Engineer: How does a binder grip a surface where greasy side chains lie among charged and polar ones? That is the problem at this site, formed by helices and loops of a four-helix bundle protein from Pseudomonadota.

The target sequence is: MTDATLEQFDRAMRGIYDAALRLNPPYRANLFLRMVNEHGGKEAANRLLATRNPSEGFTQLFLRGLENLCLSVEYLVLQKPWRDLFTAEQLAVARKRLIDVQCPLPADDQA

The starting minibinder, 63 residues long, is: ESEEKRLLKKMPRRQRRILKRFVKQALRKRRNNPGEYDDDNGAQMADLLAVLEELEKMEAAEQ

Computed backbone of the complex, before any changes:
């Protein structure tokens, strides 16, 4: 795993914040962004996938429409090339959270 | 007419039930950790409260 891949993932995570601001109503995911700033994108995702329940950020996307869960960290980490950064256990957590609310999985997560 | 009401109306009943659980959880965390959410100025908490109120209204109407 290269520094370039981690840097690209960090930008993708920060892109979630920007995309959330464009929602209606806008979601200002300041706690999420602080976590990315303090720990970097990879470690922020590690922490978000280690909790028992989805974060408030997941809930805030969900309440704006199920289709917006395609912006979630859970959805992002299941896609190529990001899925290679995580363990099978971490990916299973992300997958379960999306399945539990009946959000379609990314094409990259399905064989 | 509100955007939140429109979103909730198109959501299946099962998803609304799950969302209600998640909204209550988020509100509990905010009440228990007020300093952690100071950057929000309360606007997002108000959104969660409005969504909860609407979900409870819809649930009551489904009696």
């Amino acid at each position: 795993m290269t520094d370039a891949t981690l840097e690209q993932f960090d930008r993708a995570m920060r892109g979630i914040y920007d995309a959330a601001l464009r929602l209606n109503p806008p979601y200002r995911a300041n706690l999420f962004l602080r976590m990315v700033n303090e720990h970097g994108g990879k470690e922020a995702a590690n922490r978000l996938l280690a909790t028992r329940n989805p974060s408030e950020g997941f809930t805030q996307l969900f309440l704006r429409g199920l289709e917006n869960l395609c912006l979630s960290v859970e959805y992002l980490v299941l896609q190529k090339p990001w899925r290679d950064l995580f363990t099978a256990e971490q990916l299973a957590v992300a997958r379960k959270r999306l399945i539990d609310v009946q959000c379609p999985l990314p094409a990259d997560d399905q064989a | 007419e509100s955007e939140e009401k429109r979103l909730l109306k198109k959501m299946p009943r099962r998803q609304r039930r799950i969302l209600k659980r998640f909204v209550k959880q988020a509100l509990r965390k905010r009440r228990n950790n007020p300093g952690e959410y100071d950057d929000d100025n309360g606007a997002q908490m108000a959104d969660l409260l409005a969504v909860l109120e609407e979900l409870e209204k819809m649930e009551a109407a489904e009696q």

Analyst: Every structure and binding effect here is predicted, and none is measured. All changes are to the binder, and each mutant is compared with the template, the best design so far.

Engineer: In helix 2, V23 grazes target T59, while loop residue Y37 rests on target L31. Would you expect V23→E/Y37→V to loosen the hold?

Analyst: No, the predicted hold is about the same, and the template stays. E23 hydrogen-bonds to target T59, while V37 has no steady partner. The pose shifts and several other contacts are exchanged, so gains may offset losses, but the two changes cannot be separated.

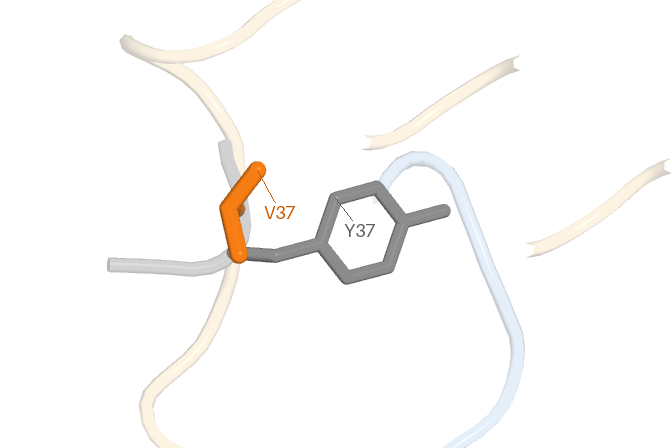
Y37→V, with the old binder laid onto the new pose, the old side chain gray and the new orange; target residues, blue in close-ups, are too distant to be drawn. Throughout, dashed lines are the polar contacts of just the one model drawn; some don't hold up in repeat predictions, and the text doesn't count them.

Engineer: L27, in helix 2, has no steady target contact. Summarise the binding consequence of L27→I.

Analyst: Predicted binding is essentially unaltered, so the template stands. Isoleucine makes no lasting contact either, which probably explains why this conservative swap matters little.

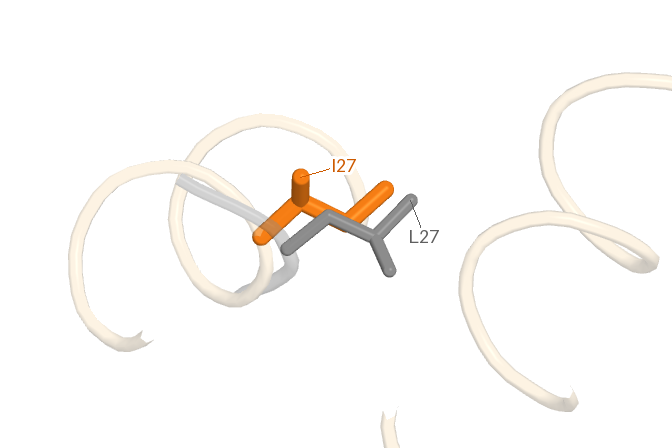
L27→I, with no target residue near enough to be drawn.

Engineer: A26, in the same helix, sits against target E56. Does A26→G weaken or strengthen the grip?

Analyst: It weakens the predicted grip greatly, so alanine stays. Glycine loses that contact, and binder Q25 leaves target N53. Removing the methyl group probably costs both close packing and helix stability, since glycine makes a backbone more flexible.

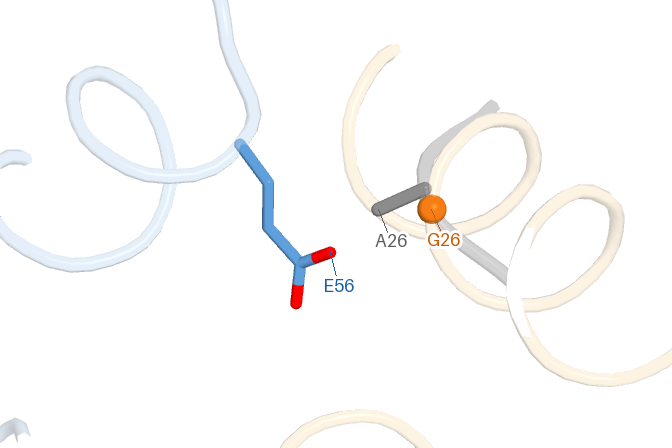
A26→G, shown with target E56.

Engineer: L8, in helix 1, has no regular partner on the target. How should L8→I rank against the template?

Analyst: About level in predicted binding, so it is not kept. I8 reaches target L63, but binder Q44 loses its hydrogen bond to the backbone of target R28. The two effects may cancel.

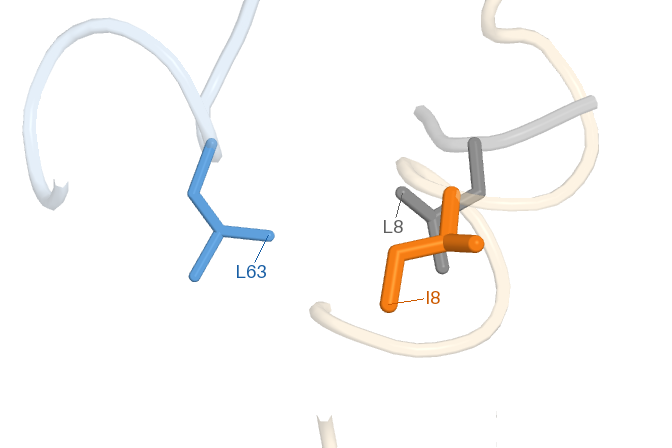
L8→I, shown with target L63.

Engineer: P12, in the loop before helix 2, makes no lasting target contact. Does P12→T enhance binding?

Analyst: Yes, predicted binding improves, and this mutant becomes the template. T12 hydrogen-bonds to target Q102, and binder Q15 now packs against that residue too. Threonine offers hydrogen-bond donors that proline lacks, which plausibly outweighs the contacts that binder E3 and F22 give up.

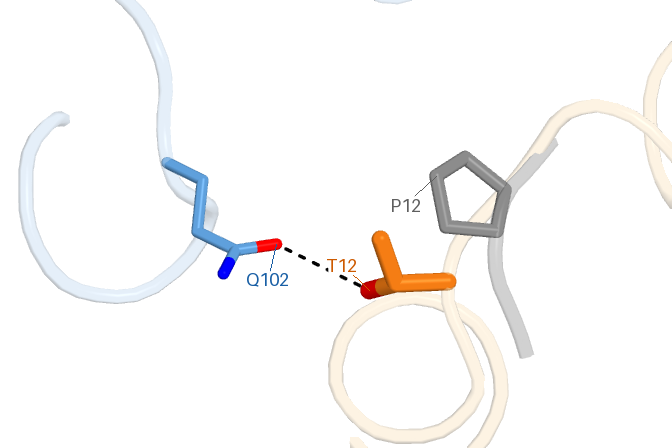
P12→T, shown with target Q102.

Engineer: F22, in helix 2, lies against target P54, F58 and T59. Would you expect F22→H to loosen the hold?

Analyst: No, the modelled hold is about the same, and F22 stays. Histidine keeps target P54 and T59 but loses F58. Elsewhere, binder R14 gains a salt bridge to target D100, while binder Q15 loses its hydrogen bond to target Q102. A smaller, more polar ring seems to cover enough of this patch.

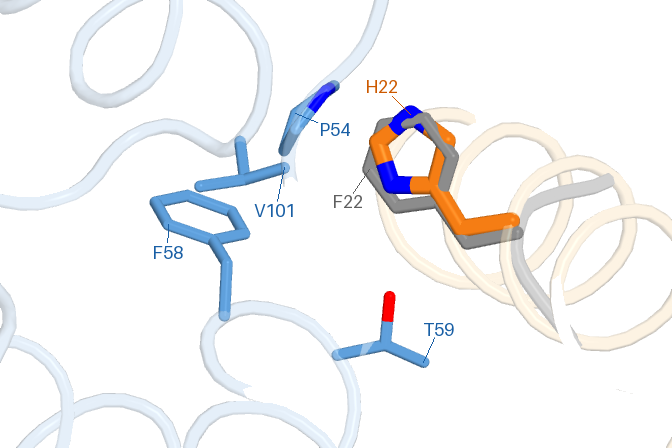
F22→H, shown with target P54, F58, T59 and V101.

Engineer: L48, in helix 3, only brushes target E56, Q60 and L63. What does L48→F do to binding?

Analyst: It reduces predicted binding, so leucine stays. Phenylalanine packs against target E56 and Q60, and other contacts appear, though binder Q15 stops packing against target Q102. The contacts do not readily explain the decline; perhaps a bulky nonpolar ring suits those two polar neighbours poorly.

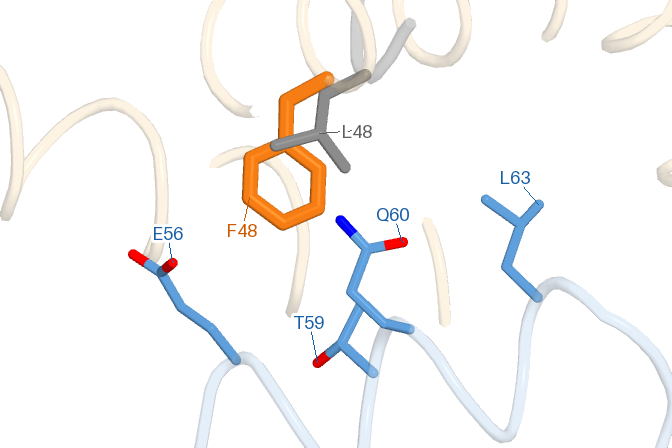
L48→F, shown with target E56, T59, Q60 and L63.

Engineer: L7, in helix 1, leans on target R64, while L27 still has no steady partner. Does L7→I/L27→I weaken or strengthen the grip?

Analyst: It strengthens the predicted grip, and both changes enter the template. I7 still meets target R64, I27 has no steady contact, and binder Q15 loses its hydrogen bond to target Q102, so the contacts leave the gain unexplained. The neutral result for L27→I on an earlier template hints at position 7, but no mutant isolates it.

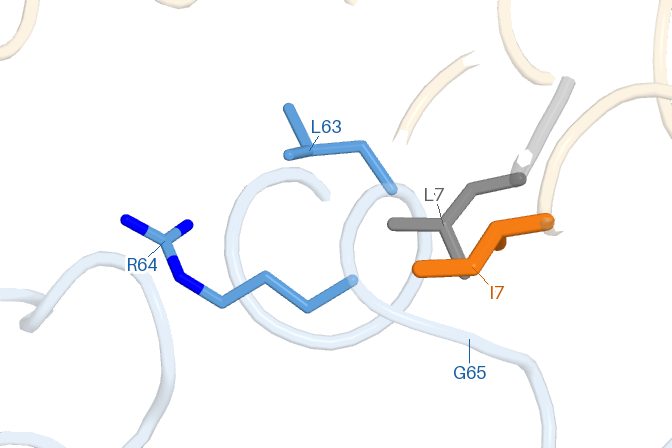
L7→I, shown with target L63, R64 and G65.

Engineer: D47, in helix 3, forms a salt bridge with target R64. Where does D47→L rank against the template?

Analyst: Above it in predicted binding, making this the new template. Leucine gives up the bridge and packs against target L63, while binder D38 gains a hydrogen bond to target N30. Water competes strongly for charged groups, so covering a nonpolar side chain may be worth more here than pairing charges.

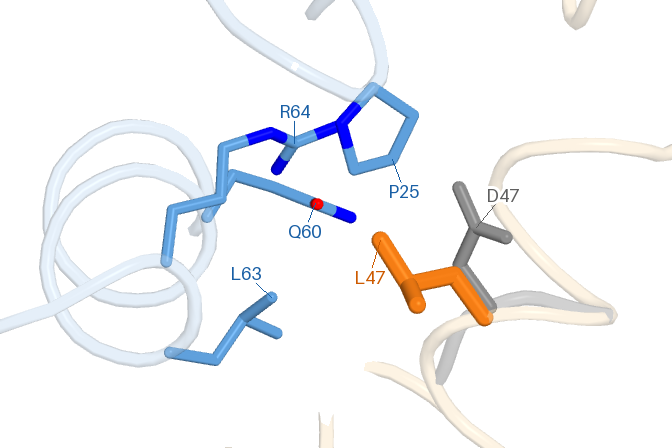
D47→L, shown with target P25, Q60, L63 and R64.

Engineer: Loop residue Y37 rests on target L31. Does Y37→R enhance binding?

Analyst: No, computed binding is essentially unaltered, and tyrosine stays. Arginine keeps the contact and adds a salt bridge to target E56. Binder E36 also reaches target L31, but binder D38 loses its bond to target N30, so the new charge pair may only repay that loss.

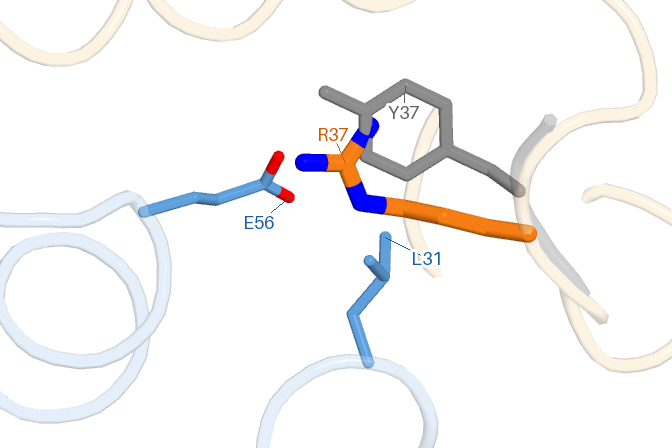
Y37→R, shown with target L31 and E56.

Engineer: Loop residue T12 hydrogen-bonds to target Q102. Would you expect T12→N to loosen the hold?

Analyst: No, the predicted hold is much the same, and the template keeps threonine. Asparagine bonds to the same partner, although binder R14 and Q15 lose some packing. This suggests that the hydrogen bond matters more than which small polar residue supplies it.

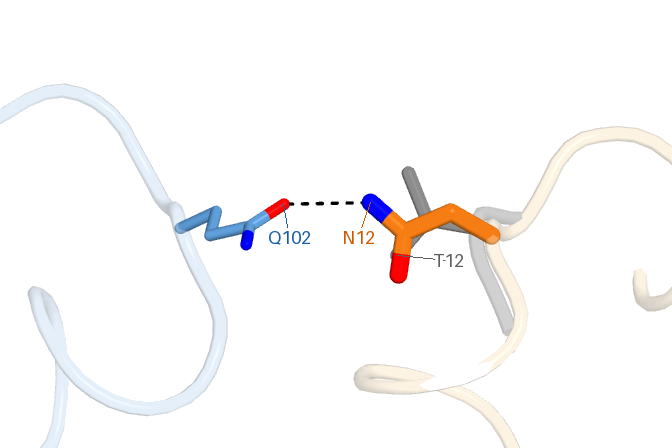
T12→N, shown with target Q102.

Engineer: In helix 2, I18 touches target V101, and L19 nestles against target F62 and L63. Summarise the consequence of I18→T/L19→F.

Analyst: Predicted binding is greatly reduced, and neither change is kept. T18 only skims target D100 and V101, while F19 keeps leucine's partners and adds target T59. Binder R14 loses its hydrogen bond to the backbone of target D100. Lost nonpolar packing or added bulk could be responsible; this pair alone cannot say which.

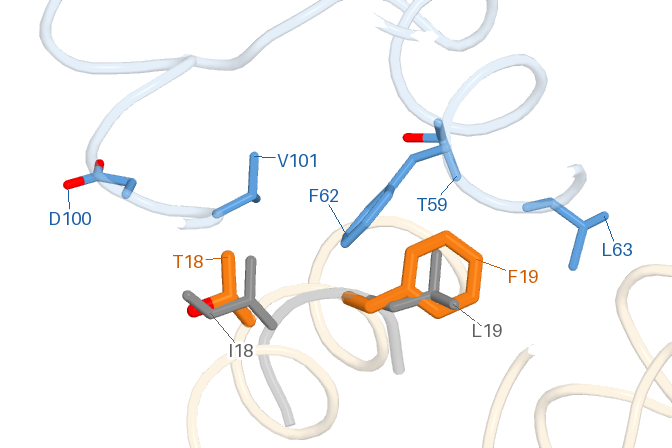
I18→T/L19→F, shown with target T59, F62, L63, D100 and V101.

Engineer: Loop residue D40 lies against target R28 and forms a salt bridge with it. Does D40→E weaken or strengthen the grip?

Analyst: Neither, the modelled grip is essentially unchanged, so D40 stays. Glutamate has no steady target contact, but binder D38 picks up a salt bridge with target R28. A neighbouring acid apparently covers the loss.

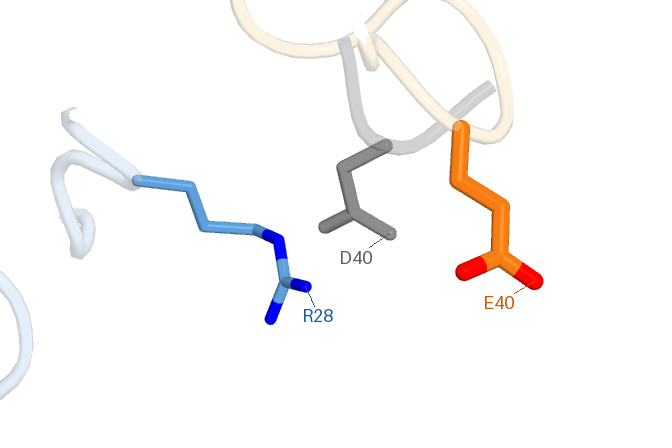
D40→E, shown with target R28.

Engineer: L19, in helix 2, sits against target F62 and L63. How should L19→F alone rank against the template?

Analyst: Far below it in predicted binding, so leucine stays. The ring again adds target T59, but binder R14, I18 and Q44 lose contacts with target Q102, V101 and R28, respectively. Its bulk probably disturbs how the surrounding interface seats. This change is enough for a large drop without I18→T, whose own effect remains unknown.

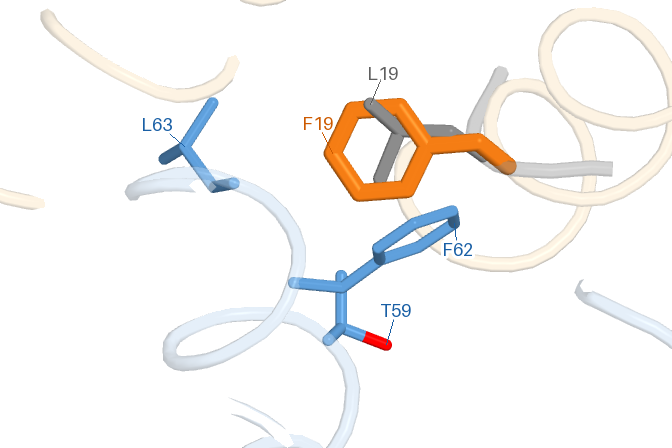
L19→F, shown with target T59, F62 and L63.

Engineer: F22, in helix 2, covers target P54, F58 and T59. Does F22→L enhance binding?

Analyst: No, predicted binding is about the same, and the template stands. Leucine keeps those partners, while binder I18 and Q25 gain contacts with target D100 and N53, respectively. Taken with the histidine mutant, this suggests that the position needs neither phenylalanine's full size nor an aromatic ring.

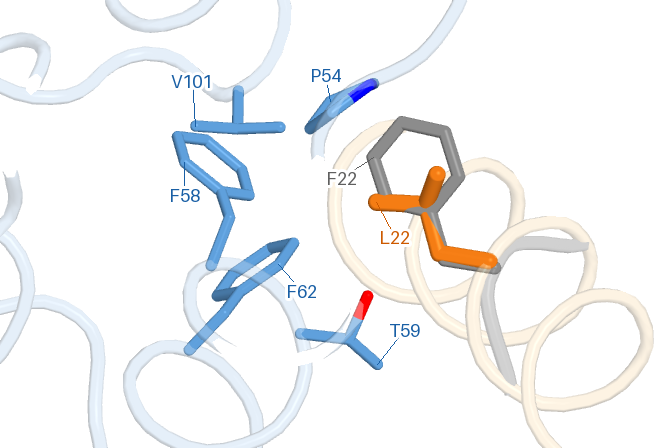
F22→L, shown with target P54, F58, T59, F62 and V101.

Engineer: In the binder's loops, T12 hydrogen-bonds to target Q102, and E36 grazes target L31 and R34. Would you expect T12→N/E36→K to loosen the hold?

Analyst: No, the predicted hold is about the same, and neither change is adopted. N12 keeps the bond, with the same packing losses as T12→N alone, and K36 settles against target L31. Reversing the charge seems to add little, perhaps because position 36 is peripheral.

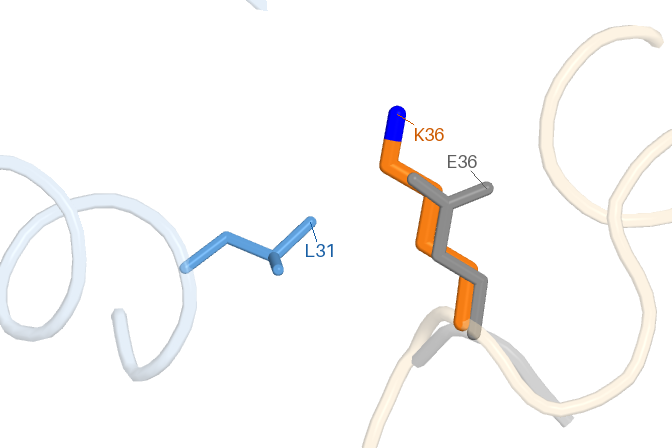
E36→K, shown with target L31.

Engineer: Which design is best overall?

Analyst: The one carrying L7→I/P12→T/L27→I/D47→L. Its predicted binding is far better than the start's, and its interface is modelled with confidence.

Its sequence is: ESEEKRILKKMTRRQRRILKRFVKQAIRKRRNNPGEYDDDNGAQMALLLAVLEELEKMEAAEQ

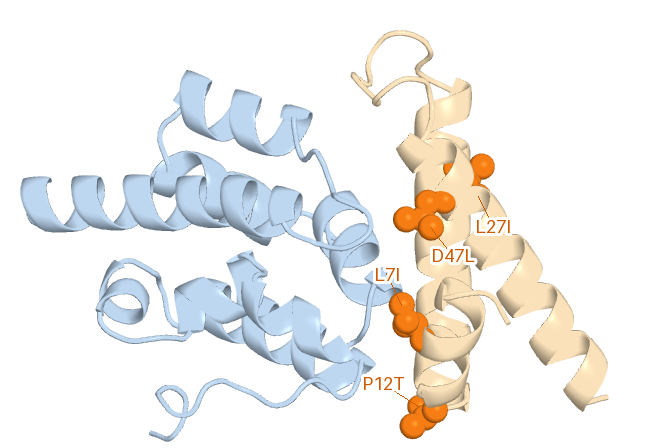
The whole final complex, with the target pale blue, the binder pale orange and the side chains that differ from the start as orange spheres.

Engineer: What does this target want from a binder?

Analyst: The predictions favor nonpolar side chains of moderate size over target F62, L63 and V101, supplied by binder M11, I18, L19, L47 and V51. Leucine does better than phenylalanine at 19 and better than aspartate at 47. Binder A26 fits against target E56, which also pairs with binder R30. Isoleucine at binder position 7, against target R64, is favored in combination with isoleucine at 27.

Around that core, they favor polar partners. Threonine or asparagine at binder position 12 bonds to target Q102, while binder R14, Q15 and Q44 bond to the target's backbone. Binder D38 and D40 meet target N30 and R28, respectively. Binder position 22 accepts phenylalanine, leucine or histidine, and positions 36, 37 and 40 show some latitude too.

They disfavor glycine at binder position 26 and phenylalanine at 19 most strongly, and phenylalanine at 48 as well. Both rings add contacts yet lower predicted binding, so judge a side chain by how the whole interface fits around it.